Engineer: The site on this target, a PTS system IIA component from Lactobacillales, is a helical surface where greasy side chains lie among amides, hydroxyls and charges. How does a binder cover the first kind without stranding the second away from water? Our candidate is a 76-residue minibinder.

Target sequence: MISEIDVMQIIVYAGNAKSLAMNAINEAKKGKIVEAKKMLEESKSNLKIAHQQHTDILQKFANNPDEPANMFLTHAQDHMMAAITATDFTKEMIDLHEEIQKLRILIKGKS

Starting binder sequence: SEDAAKDKLVDQMIASLELHVENNAGDRRAVRQRRAVIRALKRFRRAHRRRVRRGEYDPREQADLRRLMFRVILLV

Analyst: It meets the site with its first and third helices. Every structure and binding effect discussed here is computed, and none is measured.

Engineer: Does L19Q/R66T weaken binding?

Analyst: Yes, it is predicted to. In the starting design, binder Leu19 on helix 1 rests against target Asn16 and Leu20, while binder Arg66 on helix 3 forms a salt bridge with target Glu4. The mutant has no reliable pose, so the cost could come from losing nonpolar contact, the charge pair or both. The starting design stays.

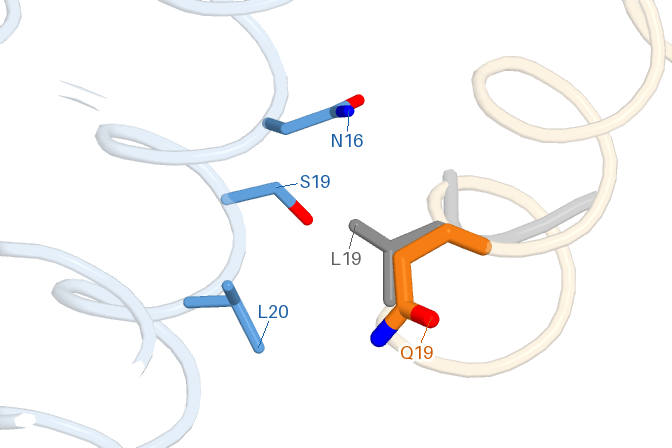
L19Q beside target Asn16, Ser19 and Leu20, with the old side chain gray, the new one orange and target residues blue. Here and below, any dashes link polar atoms that lie close in one sampled model; the text follows the consensus of the predictions, so the two can differ.

Engineer: Does the N23L mutant still hold onto the target as well as before?

Analyst: Yes, and far better in the prediction. The binder's Asn23, on helix 1, hydrogen-bonds to target Ser19 and the target's own Asn23. Leucine instead lies against both and reaches target Leu20, while binder His20 gains a hydrogen bond to target Ser19. Leucine probably covers this patch better while leaving the serine free for another partner. N23L is carried forward.

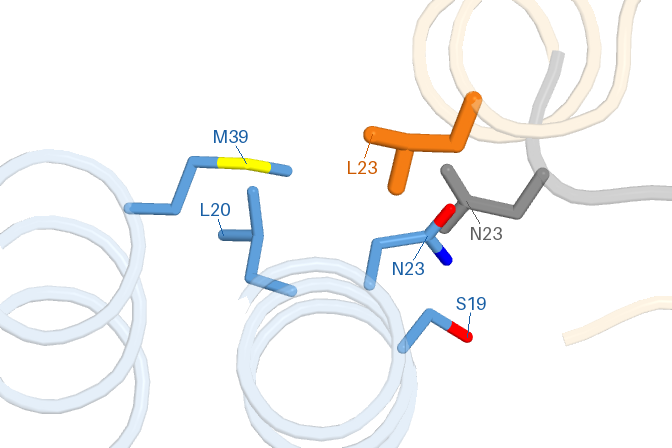
N23L with target Ser19, Leu20, Asn23 and Met39.

Engineer: What is the expected outcome of Q12L/L23H, relative to the best design so far?

Analyst: Binding is likely much impaired. Binder Gln12, on helix 1, hydrogen-bonds to target Gln9 and Tyr13. Leucine touches them and target Val12 but cannot make those bonds. Meanwhile, the new His23 bonds to target Serine 19, and binder His20 loses its bond there. Either mutation could be responsible, and neither is kept.

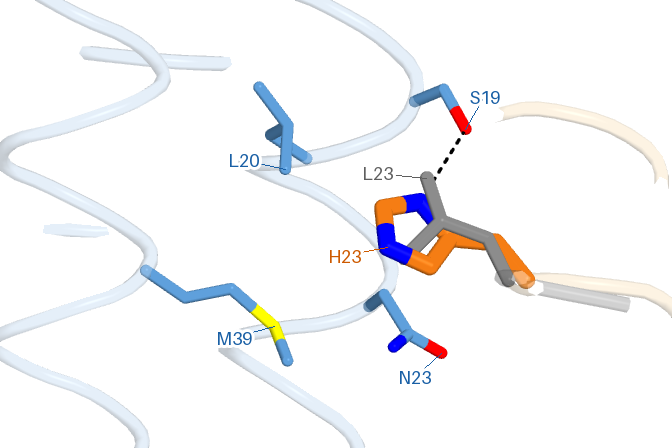
L23H with target Ser19, Leu20, Asn23 and Met39.

Engineer: Is H20N/V72F tolerated without loss of affinity?

Analyst: No, predicted affinity falls. Asparagine keeps the hydrogen bond that binder His20 makes to target Ser19, but not the packing. On helix 3, binder Val72 touches target Met8, and phenylalanine extends to target Ile11 and Val12. Other contacts come and go: notably, binder Leu23 trades target Leu20 for Met22, and binder Met69 leaves target Ile5. The larger ring may shift how the binder sits, though its effect is not isolated.

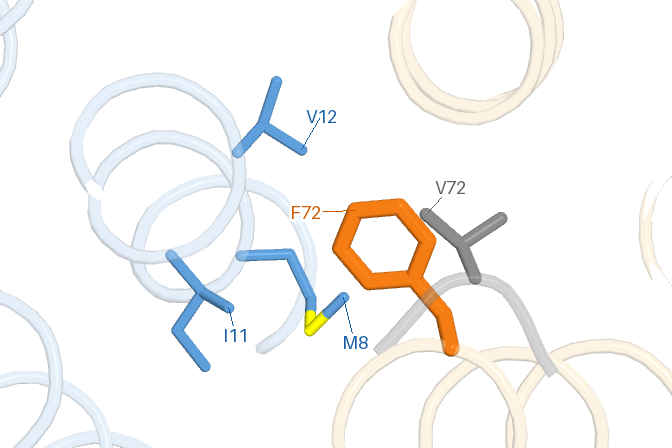
V72F with target Met8, Ile11 and Val12.

Engineer: True or false: relative to the best design so far, S16R/R66P would favor binding.

Analyst: False; it is expected to disfavor binding strongly. Binder Ser16, on helix 1, hydrogen-bonds to target Asn16, and arginine may be too bulky there. Proline removes the charge that pairs binder Arg66 with target Glu4, and it tends to disrupt helices. These are chemical inferences, since the mutant cannot be placed with confidence.

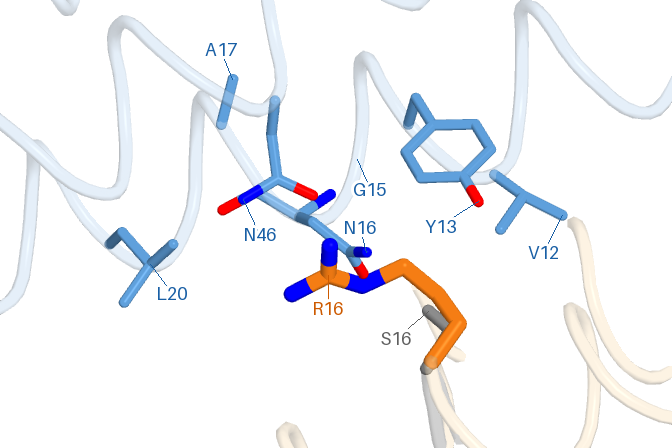
S16R, laid onto the earlier design's pose, with nearby target residues including Val12, Tyr13, Gly15 and Asn16.

Engineer: Does H20Y/L23W weaken binding?

Analyst: Yes, sharply, according to the prediction. Tyrosine only grazes target Ser19, where binder His20 both packs and hydrogen-bonds. Tryptophan keeps contact with target Asn23 but lies toward Glu27 and Met39, away from the Ser19 and Leu20 that leucine covers. Together, the larger rings seem to fit this patch poorly.

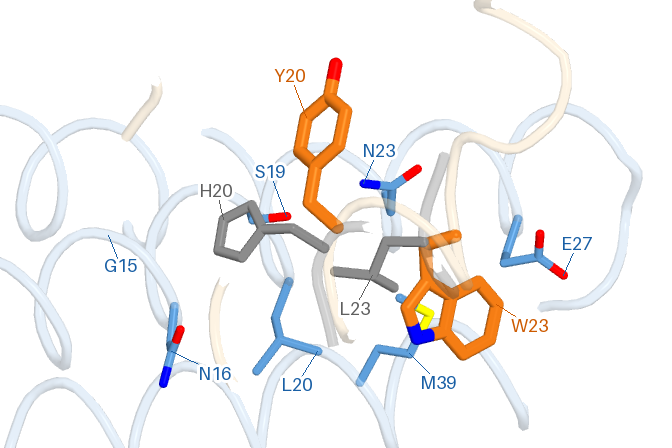
H20Y and L23W with target residues including Ser19, Leu20, Asn23, Glu27 and Met39.

Engineer: Does the M13V/S16T mutant hold on as well as the best design so far?

Analyst: No, its modelled hold is far weaker, and no dependable pose emerges. Before the change, binder Met13 on helix 1 lies against target Met8, and binder Ser16 bonds to target Asn16. Valine has less reach than methionine, while threonine keeps a hydroxyl but adds a methyl. Both branch next to the backbone, which may suit this helix poorly.

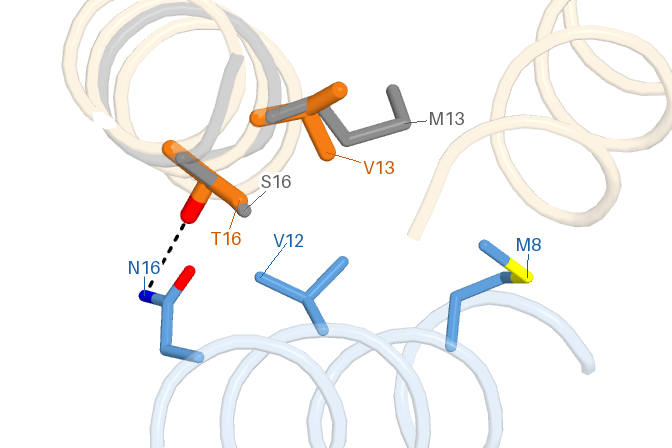
M13V and S16T with target Met8, Val12 and Asn16.

Engineer: Give me the expected binding outcome of L23V.

Analyst: Likely much impaired relative to the best design so far. Valine still touches target Asn23 but loses leucine's contacts with target Ser19 and Leu20. Farther along the interface, binder Ala5 leaves target Ile5. Because this mutation comes alone, it suggests that being nonpolar is not enough at binder position 23: leucine's length and shape matter too.

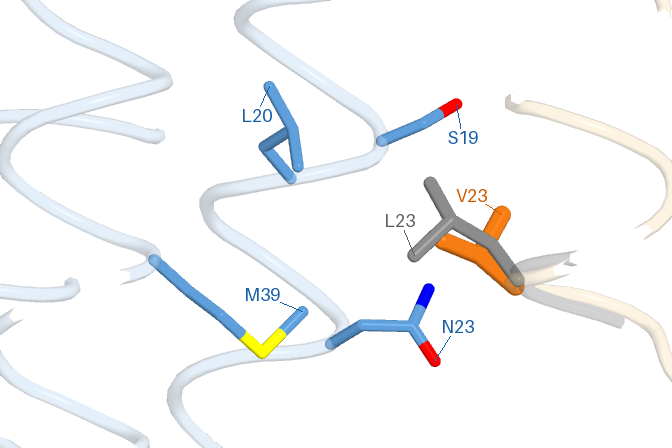
L23V with target Ser19, Leu20, Asn23 and Met39.

Engineer: Can the binder take L9P/V76L without losing affinity?

Analyst: No, the computed loss is large. Binder Leu9, on helix 1, sits against target Ile5 and Met8. Proline keeps only Ile5, and binder Ala5 loses its contact with that residue. At the binder's tail, Val76 merely brushes target Ile11 and Gly15, whereas leucine settles against Ile11 and Val12. Proline lacks the backbone hydrogen that a helix uses, so distortion plausibly outweighs anything the tail gains.

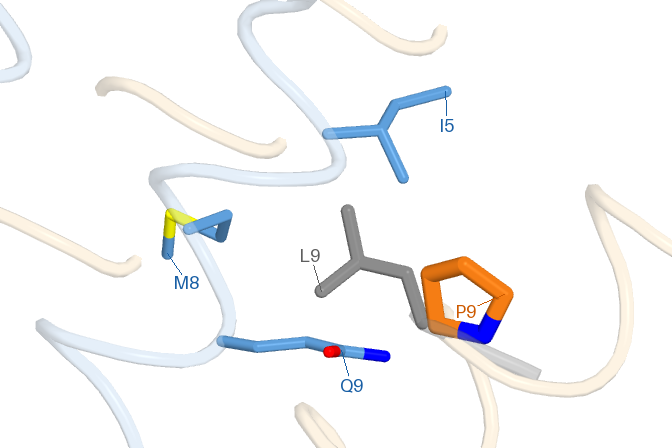
L9P with target Ile5, Met8 and Gln9.

Engineer: True or false: L19F/M69I would favor binding over the best design so far.

Analyst: False; predicted binding is far worse. Binder Leu19 normally meets target Asn16 and Leu20, and binder Met69, on helix 3, meets target Ile5 and Met8. A rigid ring and a branched replacement for flexible methionine might fit badly despite staying hydrophobic. Without a trustworthy pose for the mutant, contacts cannot settle the cause.

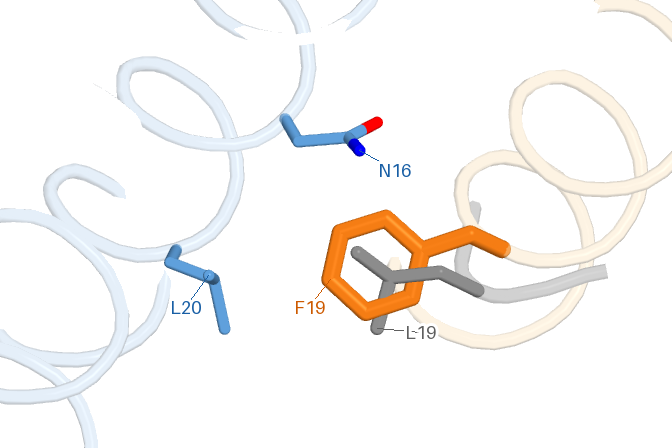
L19F with target Asn16 and Leu20.

Engineer: Does L19G/L23V weaken binding?

Analyst: Yes, by a wide predicted margin, and the mutant's placement is uncertain. Both binder leucines touch target Leu20 in the best design so far. Glycine removes one side chain and can loosen the helix, while valine shortens the other. L23V is already very costly alone, so glycine's share is unclear.

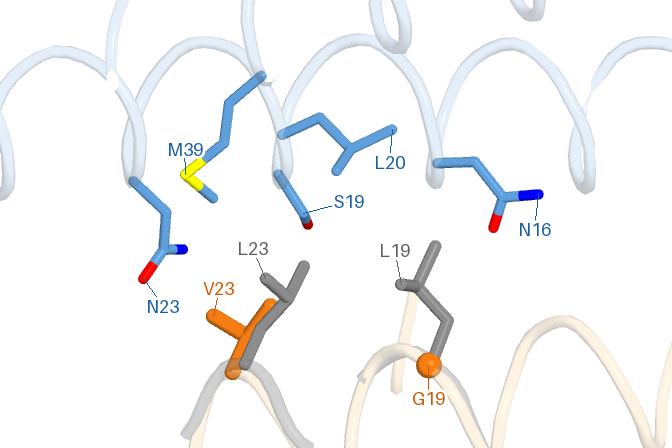
L19G and L23V, laid onto the earlier design's pose, with target Asn16, Ser19, Leu20, Asn23 and Met39.

Engineer: With Q12F/V72M, does the binder still grip the target as well?

Analyst: No, it is expected to grip far less well. Phenylalanine lies against target Val12 and Tyr13 but gives up glutamine's hydrogen bonds to Gln9 and Tyr13. Methionine keeps valine's contact with target Met8 and adds Val12. Elsewhere, binder Met13 leaves target Met8, and binder His20 gains a bond to target Asn16 but stops packing against Ser19. The added nonpolar contact apparently fails to repay what is displaced.

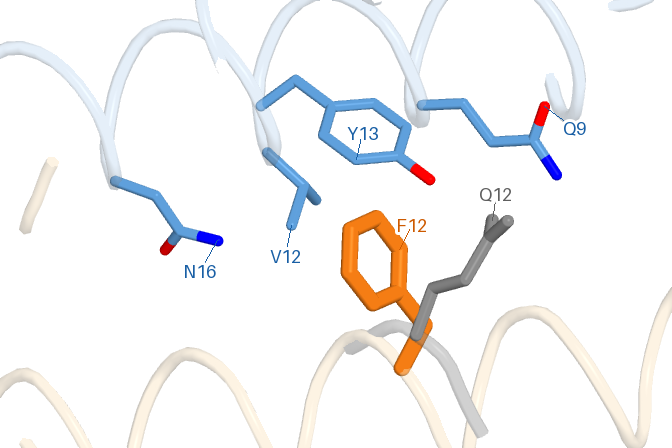
Q12F with target Gln9, Val12, Tyr13 and Asn16.

Engineer: What should we expect for binding with V76I?

Analyst: It is likely comparable to the best design so far. Isoleucine rests against target Ile11, where valine only skims Ile11 and Gly15. This is the binder's last residue, in a loop, so it may be too mobile for the extra contact to matter. Val76 stays.

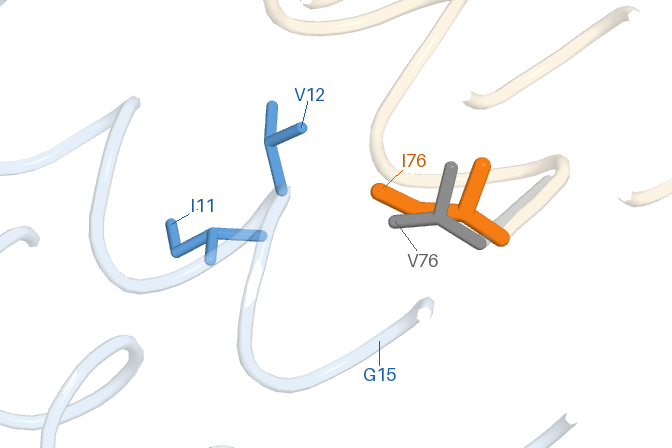
V76I with target Ile11, Val12 and Gly15.

Engineer: Is L9Y/I73R tolerated with affinity intact?

Analyst: No, modelled affinity drops. Tyrosine keeps target Ile5, touches Gln9 and hydrogen-bonds to Asp6, but loses leucine's contact with Met8. Binder Ala5 also leaves target Ile5. On helix 3, binder Ile73 nestles among target Met8, Ile11, Phe72 and His75. Arginine loses His75 and brings a charge into largely nonpolar surroundings, a plausible penalty that cannot be separated from tyrosine's effect.

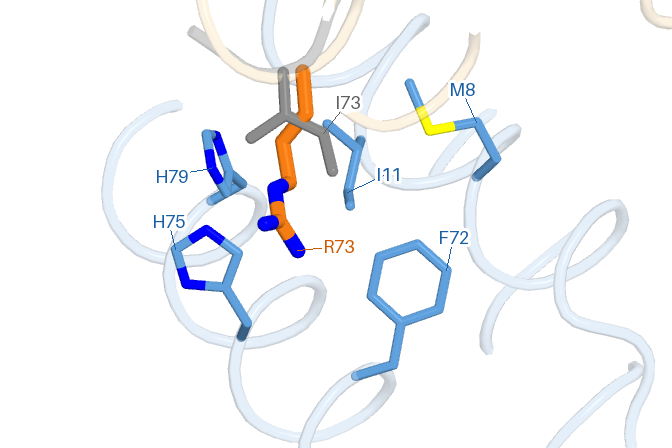
I73R with target Met8, Ile11, Phe72, His75 and His79.

Engineer: True or false: Q12S/L23T would improve binding.

Analyst: False; it is predicted to weaken it. Serine keeps glutamine's hydrogen bond to target Gln9 but loses Tyr13. Threonine touches target Asn23 and bonds to Ser19 but misses Leu20, and binder His20 loses its own bond to that serine. Contacts around target Ile5 also rearrange. Both replacements may simply be too short to cover the same surface.

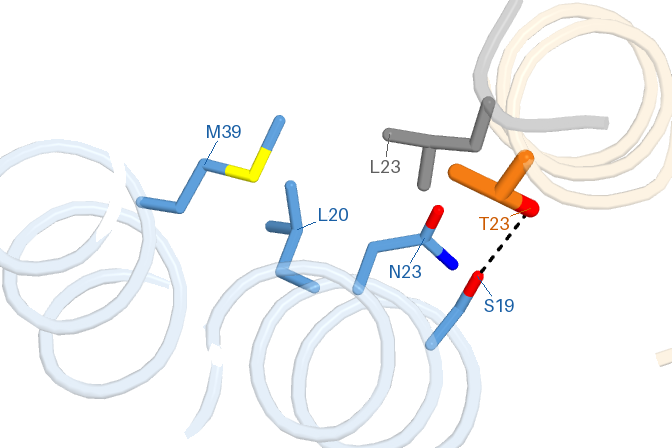
L23T with target Ser19, Leu20, Asn23 and Met39.

Engineer: Does A25P/L74K weaken binding?

Analyst: No, it strengthens predicted binding. Binder position 25 is in a loop and position 74 is on helix 3, and neither has steady contact with the target before or after. Binder Arg66 stops packing against target Glu4 but keeps the salt bridge, so the contacts do not explain the gain. Proline might stiffen the loop, or lysine might suit exposure to water. Both mutations are carried forward.

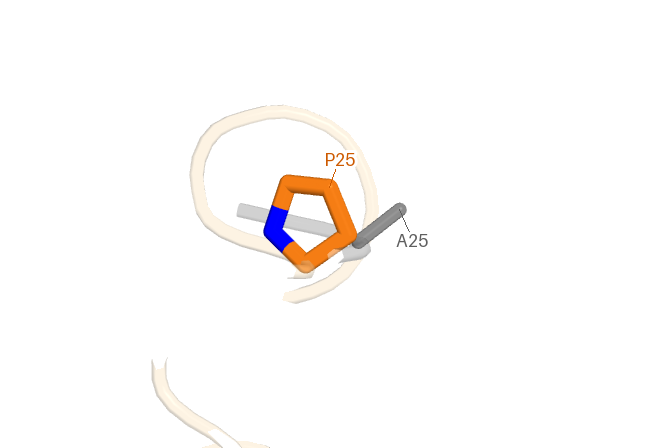
A25P, with no target residue close enough to be drawn.

Engineer: Which design is best overall?

Analyst: The one carrying N23L/A25P/L74K. It is predicted to bind far better than the start, and its interface is modelled with confidence.

Final binder sequence: SEDAAKDKLVDQMIASLELHVELNPGDRRAVRQRRAVIRALKRFRRAHRRRVRRGEYDPREQADLRRLMFRVIKLV

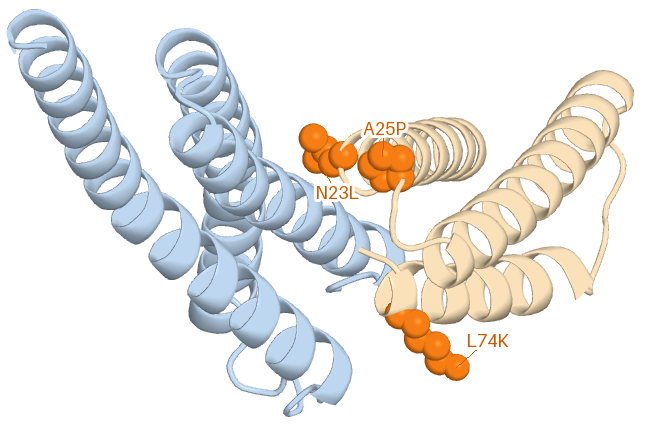
The whole final complex, with the target pale blue, the binder pale orange and side chains that differ from the start as orange spheres.

Engineer: So what does this target want from a binder?

Analyst: The predictions most clearly favor leucine at binder position 23, spanning target Ser19, Leu20 and Asn23. Beside it, they favor binder Leu19 against target Leu20, and binder His20 hydrogen-bonded to target Ser19. The middle of helix 1 stays polar, with binder Gln12 reaching target Gln9 and Tyr13, and the binder's small Ser16 meeting target Asn16.

Around target Met8, the favored arrangement is a nonpolar cluster of binder Leu9, Met13, Met69, Val72 and Ile73, with binder Arg66 pairing with target Glu4 nearby. Away from the contacts, binder Pro25 and Lys74 are favored as a pair.

The predictions argue against shortening Leu23 and, less certainly because those mutations come in pairs, against proline in the contacting helices, charge in the nonpolar cluster, bulky rings at the interface and greasy replacements for Gln12.